Biochemist: The target is a phage tail assembly protein from a Rhodospirillales bacterium: MKTEDWKKIGVEWQEDGSATITLTFPINVGGAKSTKVQMICPSLDQVEAINADKTGDPVAREKRGIAGMMGLAPEELGQIKFPDYRRVQMVYADFLAGTPPMFIGSACEAQSGFSPAIFTSPSTT

The starting nanobody, numbered sequentially like the target, is: QVQLQESGGGLVQAGGSLRLSCAASGSISEIFMAGWYRQAPGKQREFVAISYDDLIFYAGSVKGRFTISRDNAKNTVYLQMNSLEPEDTAVYYCNVLGFFLIYWGQGTQVTVSA

Here is the predicted structure of the unmutated complex.
């Protein structure tokens, strides 16, 4: 998706490669009301930690990965209303697929060697 | 654990058509978002098509030739690929956002010969 497509769903990509998500339903962050949240490009260490995390159920694991990339406490992430959370998940999926519109070449290539393995699950039951 | 399985890939001549399917190996909730991506050898993975709620997005290189669709009753996502070109040769991957989780496919090869 291009940056203009993302804007249609309330997502603005920043020059630093982060994404700003406009919330329909505000949340409290650090005692202040916020109508926007941010997700940052994950480091290699963060991607490895997300992929290695087997603690708890799959929903809990995904929420930890999302909260970590957003710099939110679990309580703050939990305030996000479900329609807004859908768009949060979409941005998260795009980061982990390595396809953000601001990725000009090198970060995921240099880290992973073109690896579909970042999101290629092993065959599992 | 639930995985997506892509099918419908293969070898086709330029100008031909293929229909890719993406189905869960187990039960998933309603499909809320579906995406198709592709990666050619030696190239970066690229976005192909995304269906999000009532919105559909295509990469410029496939717009007008490819169509994404969903069958929520079958929990299956499709990519109809028409007017295929050799440049469309890649491994095609799907992902799906169900009720709470993102699910990923393992990929299917599409090869378009001149």

Structural biologist: All structures are computer models, and their effects on binding are predicted rather than measured.

Biochemist: The first trial puts methionine in place of the nanobody's Tyr52, arginine in place of Phe57 and valine in place of Ile102. What happens?

Structural biologist: It ranks far worse, with no dependable pose. Originally, CDR2's Tyr52 touches target Ile9 and Met90, and Phe57 touches target Met1 and Asp5. CDR3's Ile102 lies against target Glu62, Gln89, Tyr92 and Ala93. Any of the edits could be responsible.

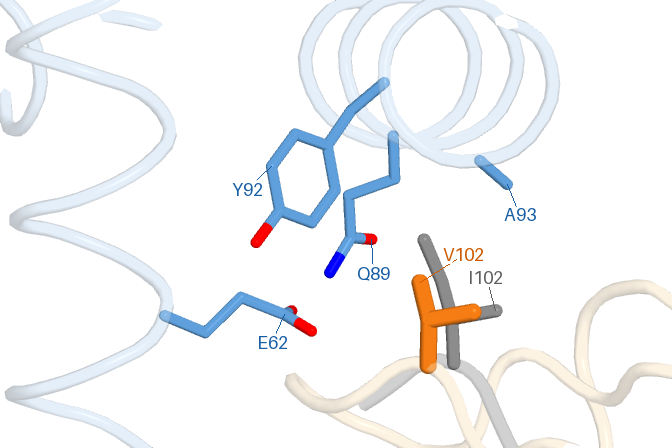
Valine in place of Ile102 near target Glu62, Gln89, Tyr92 and Ala93, with the old side chain gray, the new orange and target residues blue. Each close-up shows one of several predicted models, with close polar atoms joined by dashes; the discussion ignores those that don't recur across predictions.

Biochemist: What about tryptophan in place of Tyr52, phenylalanine in place of Leu55 and isoleucine in place of Leu101?

Structural biologist: Predicted affinity decreases. Leu55 in CDR2 only grazes target Ile9, while Leu101 in CDR3 rests on target Pro58, Val59 and Glu62. Larger rings might crowd CDR2, but the new pose is too uncertain to tell.

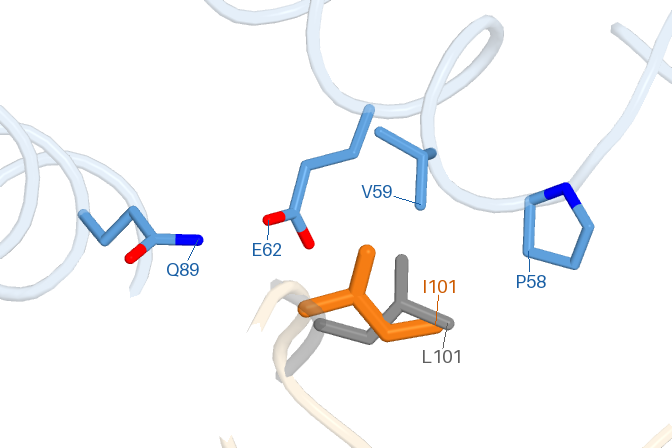
Isoleucine in place of Leu101, near target Pro58, Val59 and Glu62.

Biochemist: And tyrosine in place of Phe32, glutamate in place of Tyr52 and isoleucine in place of Leu101?

Structural biologist: That is expected to hurt badly, and no reliable complex emerges. CDR1's Phe32 originally leans on target Arg86. Glutamate would bring a charge to Tyr52's hydrophobic partners, a plausible but unproven cause.

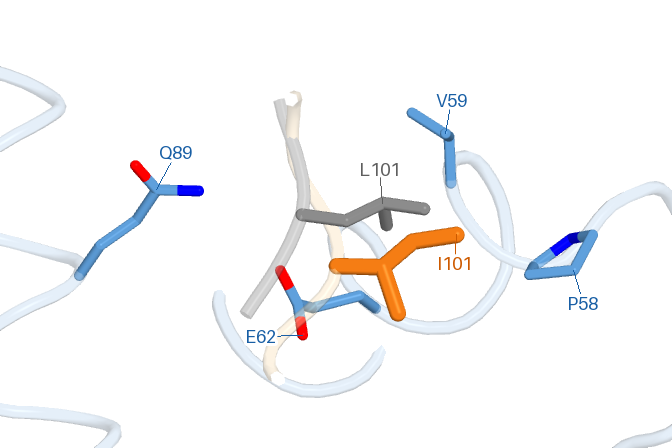
Isoleucine in place of Leu101, beside target Pro58, Val59, Glu62 and Gln89.

Biochemist: Suppose we have leucine in place of Phe57, tryptophan in place of Leu97 and isoleucine in place of Leu101?

Structural biologist: It is predicted to bind much more weakly. Leu97 in CDR3 fits against target Arg86 and Gln89, where tryptophan may be too bulky, though the model cannot place this variant reliably.

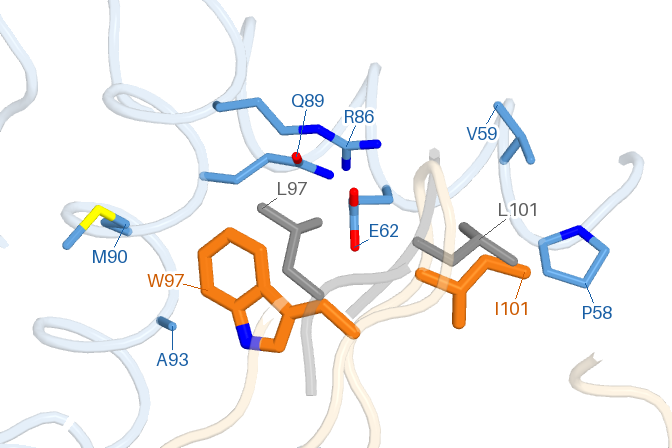
Isoleucine in place of Leu101 and tryptophan in place of Leu97, near target Val59, Glu62, Arg86 and Gln89.

Biochemist: How about glutamate in place of both Phe32 and Leu97, with tryptophan in place of Phe99?

Structural biologist: This ranks far worse. CDR3's Phe99 originally touches target Phe82 and hydrogen-bonds to target Arg86 through its backbone. Glutamates could in principle pair with that arginine, but they sacrifice hydrophobic surface, and no convincing pose results.

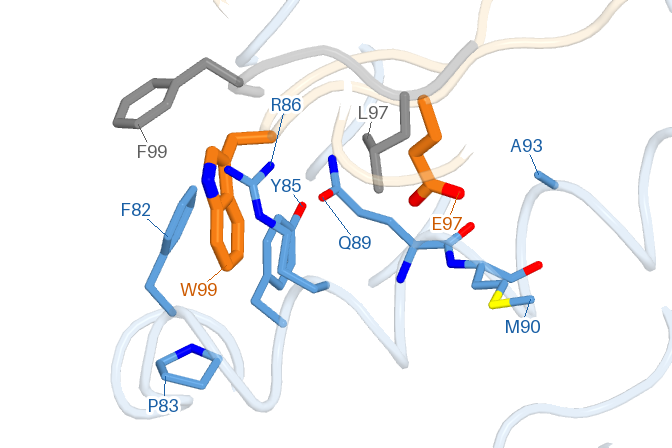
Tryptophan in place of Phe99 and glutamate in place of Leu97, overlaid on the earlier pose near target Phe82, Arg86 and Gln89.

Biochemist: What of histidine in place of Phe57, tryptophan in place of Phe100 and phenylalanine in place of Leu101?

Structural biologist: We expect a much weaker binder. CDR3's Phe100 originally meets target Phe82, its backbone bonding to target Gln89. Enlarging neighbouring loop residues could cause crowding, but the uncertain pose leaves that open.

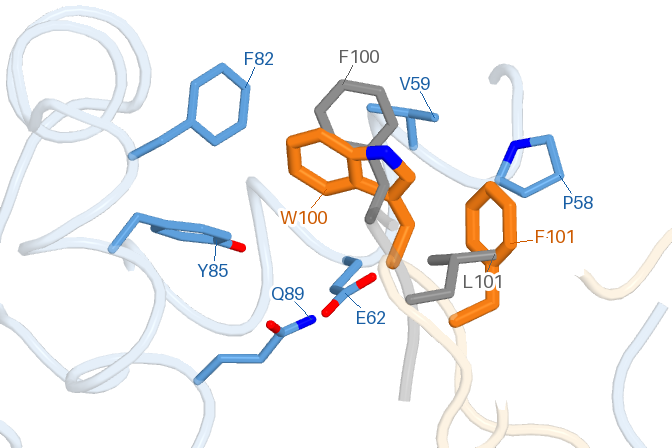
Phenylalanine in place of Leu101 and tryptophan in place of Phe100, near target Val59, Glu62, Phe82 and Gln89.

Biochemist: And just alanine in place of Phe100?

Structural biologist: Predicted affinity is about the same. Alanine touches target Val59 instead of Phe82 and keeps the backbone bond to Gln89, although binder Gly98 and Phe99 lose theirs to target Arg86. The ring seems dispensable. The starting design remains the incumbent, the best so far.

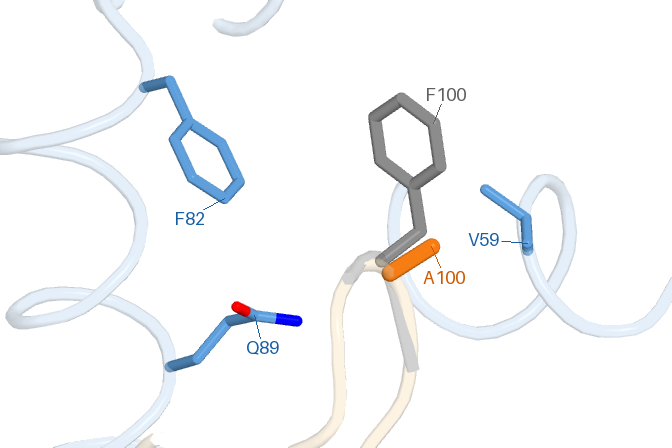
Alanine in place of Phe100, near target Val59, Phe82 and Gln89.

Biochemist: Next, glutamate in place of Tyr52, arginine in place of Phe100 and asparagine in place of Leu101?

Structural biologist: It ranks far worse and lacks a trustworthy pose. Each edit makes a largely hydrophobic contact polar, and burying polar groups is costly unless they find partners, which may explain it.

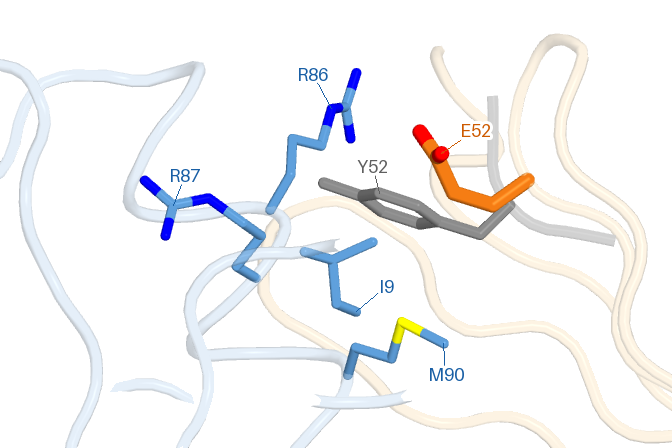
Glutamate in place of Tyr52, overlaid on the earlier pose near target Ile9, Arg86, Arg87 and Met90.

Biochemist: What about arginine in place of Tyr52, phenylalanine in place of Leu97 and glutamine in place of Leu101?

Structural biologist: Predicted affinity falls sharply, and the placement is unreliable. Arginine may suit target Ile9 and Met90 poorly, as may glutamine against target Pro58 and Val59, but the effects cannot be separated.

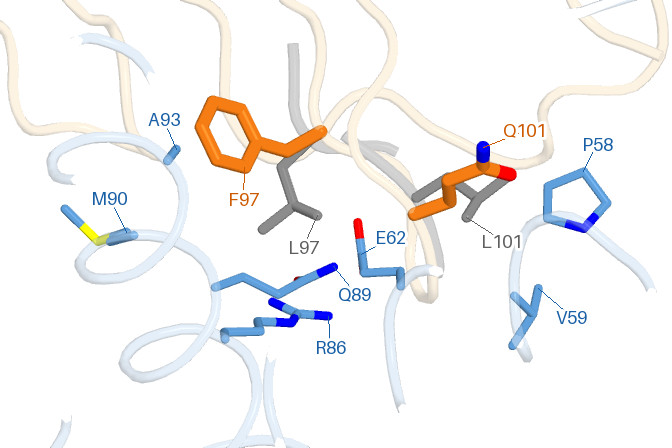
Glutamine in place of Leu101 and phenylalanine in place of Leu97, near target Pro58, Val59, Arg86 and Gln89.

Biochemist: And leucine in place of Phe57 by itself?

Structural biologist: That is expected to hurt. The pose becomes uncertain even though leucine is hydrophobic, suggesting that target Met1 and Asp5 are better covered by a broad, flat ring.

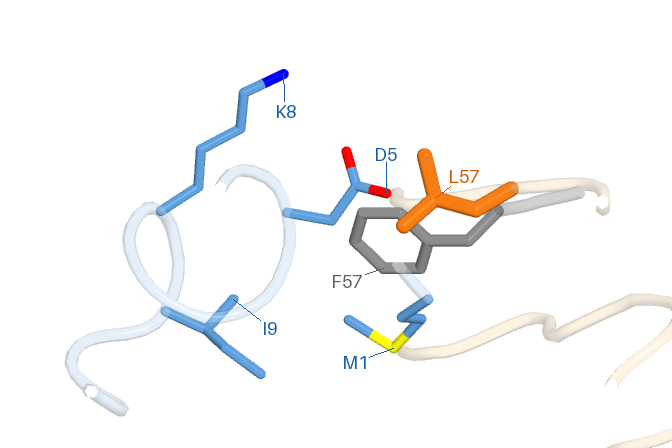
Leucine in place of Phe57, near target Met1, Asp5, Lys8 and Ile9.

Biochemist: How about proline in place of Phe99, arginine in place of Phe100 and isoleucine in place of Leu101?

Structural biologist: It ranks better and becomes the incumbent. Pro99 only brushes target Phe82, Arg100 turns to target Val59, and Ile101 keeps leucine's partners. Backbone bonds to target Arg86 disappear, as does binder Trp104's contact with target Ala97, but framework Tyr37, Arg45 and Tyr93 gain target Phe119. Perhaps the reshaped loop lets the framework settle closer, though no single edit can be credited.

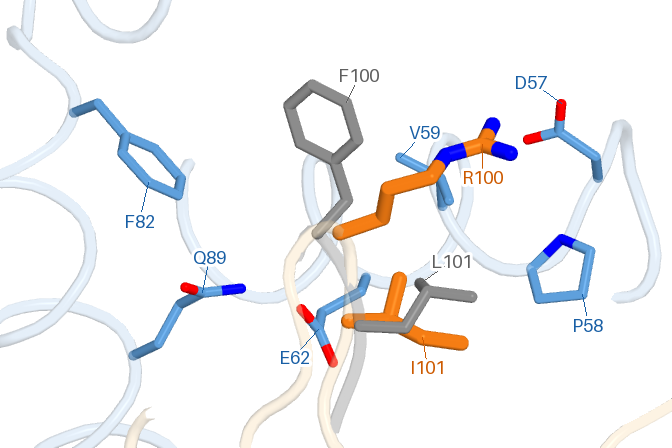
Isoleucine in place of Leu101 and arginine in place of Phe100, near target Pro58, Val59, Glu62 and Phe82.

Biochemist: From there, leucine in place of Arg100?

Structural biologist: Predicted affinity increases, so leucine is carried forward. It keeps the contact with target Val59 and the backbone bond to Gln89, while binder Pro99 gains a backbone bond to target Arg86. An uncharged side chain probably suits the valine better.

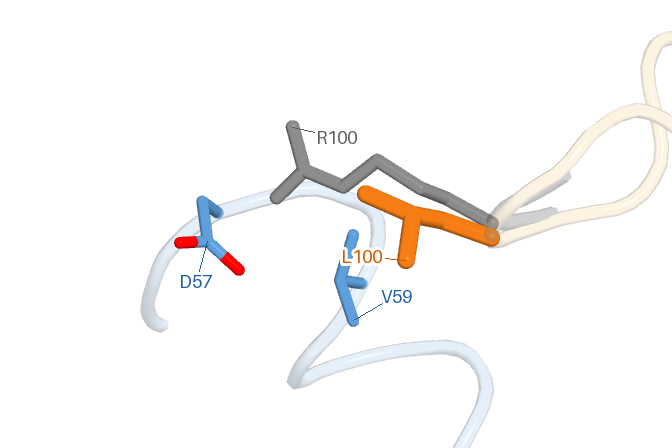
Leucine in place of Arg100, near target Asp57 and Val59.

Biochemist: What does leucine in place of Tyr52 do?

Structural biologist: It is predicted to bind far more weakly, with no settled pose. Since this edit comes alone, hydrophobicity is apparently not enough against target Ile9 and Met90; tyrosine's shape or hydroxyl may matter.

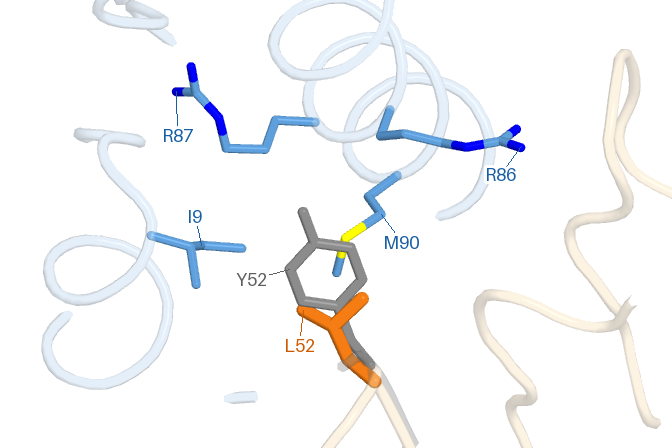
Leucine in place of Tyr52, near target Ile9, Arg86, Arg87 and Met90.

Biochemist: And asparagine in place of Tyr52, aspartate in place of Asn95 and threonine in place of Ile101?

Structural biologist: The variant ranks far worse, and its pose is doubtful. CDR3's Asn95 touches target Phe119 in the incumbent, so aspartate would put a charge beside that ring. The other edits shrink hydrophobic contacts, and any could contribute.

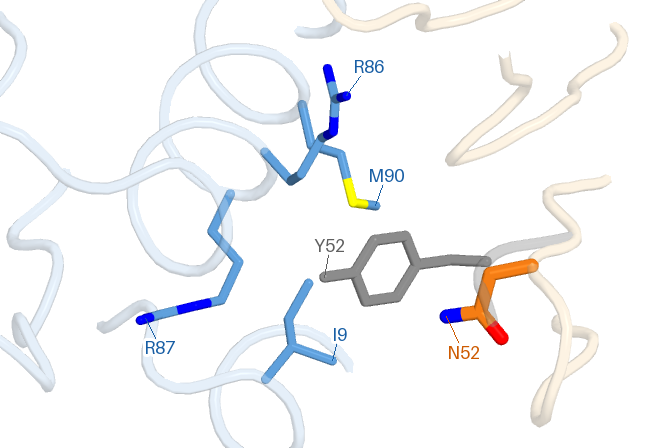
Asparagine in place of Tyr52, overlaid on the earlier pose near target Ile9, Arg86, Arg87 and Met90.

Biochemist: What about phenylalanine in place of Pro99?

Structural biologist: That is expected to hurt greatly. Phe99 and Leu100 reach target Phe82, but position 99 loses its backbone bond to target Arg86. Framework Tyr37, Arg45 and Tyr93 leave target Phe119, while Tyr93 and Trp104 pick up target Pro116. In this setting, proline seems to support the framework's fit.

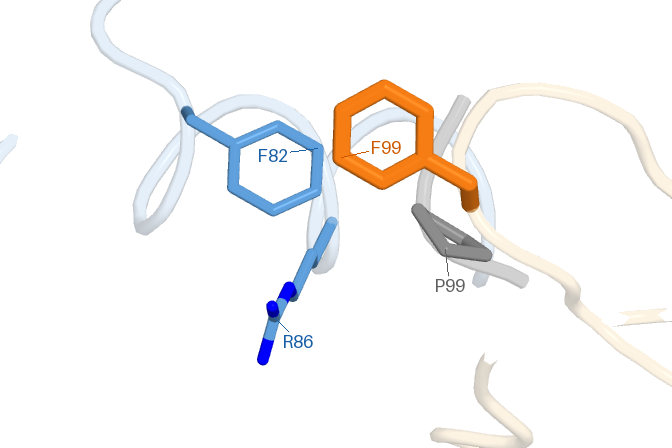
Phenylalanine in place of Pro99, near target Phe82 and Arg86.

Biochemist: Then leucine in place of both Tyr52 and Phe57, with methionine in place of Leu100?

Structural biologist: We expect a far weaker binder, and no clear pose appears. Each CDR2 edit already ranks worse alone, so this says little about methionine against target Val59.

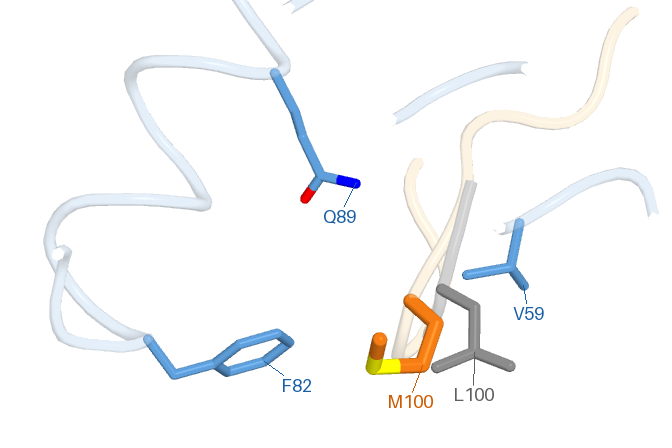
Methionine in place of Leu100, near target Val59, Phe82 and Gln89.

Biochemist: How about glycine in place of Met33, leucine in place of Ile56 and phenylalanine in place of Pro99?

Structural biologist: It is predicted to bind more tightly and becomes the incumbent. CDR1's position 33 gives up target Met90, CDR2's position 56 still makes no lasting contact, and Phe99 meets target Phe82. Binder Leu97 shifts from target Arg86 to Met90, Phe32 gains target Gln89, and Asp53 forms a salt bridge with Arg86. Leu100 loses its bond to Gln89, and Ile101 leaves target Glu62.

Phe99 alone ranks far worse, so its companions evidently matter. Removing Met33's side chain may make room for repacking, but that edit is never isolated.

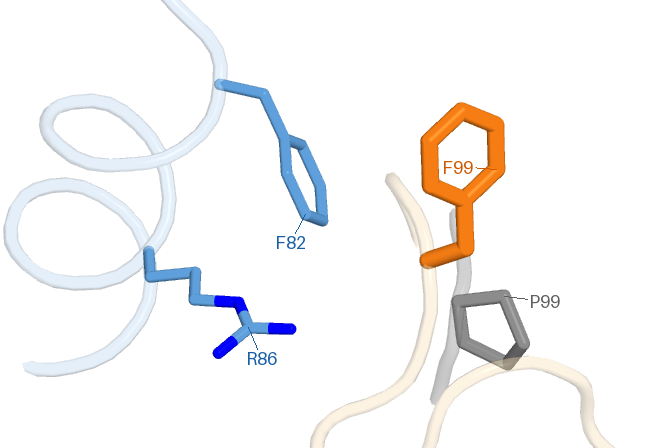
Phenylalanine in place of Pro99, beside target Phe82 and Arg86.

Biochemist: And threonine in place of Tyr52?

Structural biologist: It ranks far worse. Threonine keeps target Met90 but loses Ile9, and the pose shifts. Binder Leu55 moves onto both, yet Phe32 loses target Gln89, and Arg45 loses target Phe119 and a hydrogen bond to target Ala97's backbone. Tyrosine's bulk may help position the whole nanobody.

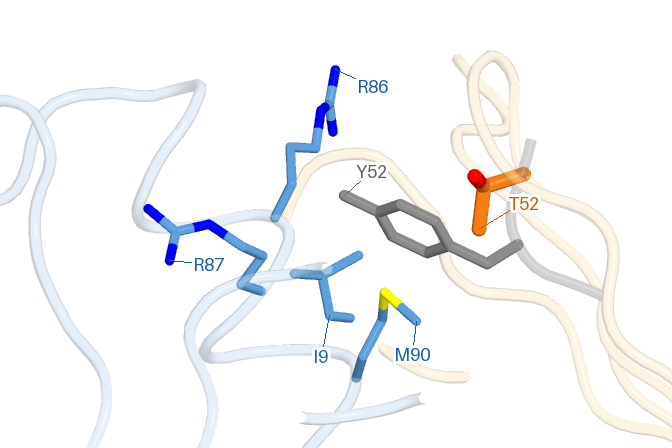
Threonine in place of Tyr52, near target Ile9, Arg86, Arg87 and Met90.

Biochemist: Which design is best overall?

Structural biologist: The one carrying Gly33, Leu56, Leu100 and Ile101, with Phe99 restored. It ranks far better than the start, with a confidently modelled interface: QVQLQESGGGLVQAGGSLRLSCAASGSISEIFGAGWYRQAPGKQREFVAISYDDLLFYAGSVKGRFTISRDNAKNTVYLQMNSLEPEDTAVYYCNVLGFLIIYWGQGTQVTVSA

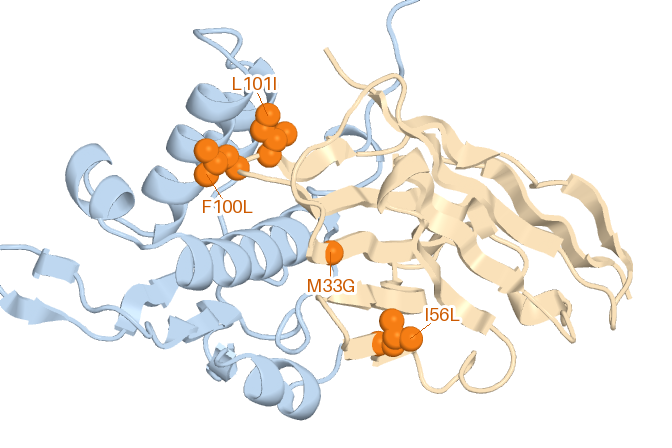
The final complex, target pale blue and binder pale orange, with side chains that differ from the start as orange spheres.

Biochemist: What does this target want from a binder?

Structural biologist: The predictions favor aromatic rings in CDR2: Tyr52 against target Ile9 and Met90, and Phe57 against target Met1 and Asp5. Nearby, binder Asp53 supplies a negative charge for target Arg86.

In CDR3 they favor medium-sized hydrophobic side chains: Leu97 on target Gln89 and Met90, Leu100 and Ile101 on target Val59, and Ile102 on target Ala93, its backbone bonding to Glu62. Phe99 covers target Phe82, but beats proline only alongside Gly33 and Leu56. The framework contributes too, with Tyr37, Arg45, Tyr93 and Trp104 gathered around target Phe119.

They argue against replacing Tyr52 or Phe57 and, more tentatively because those edits come in groups, against bulky rings at binder position 97 or polar side chains at 101.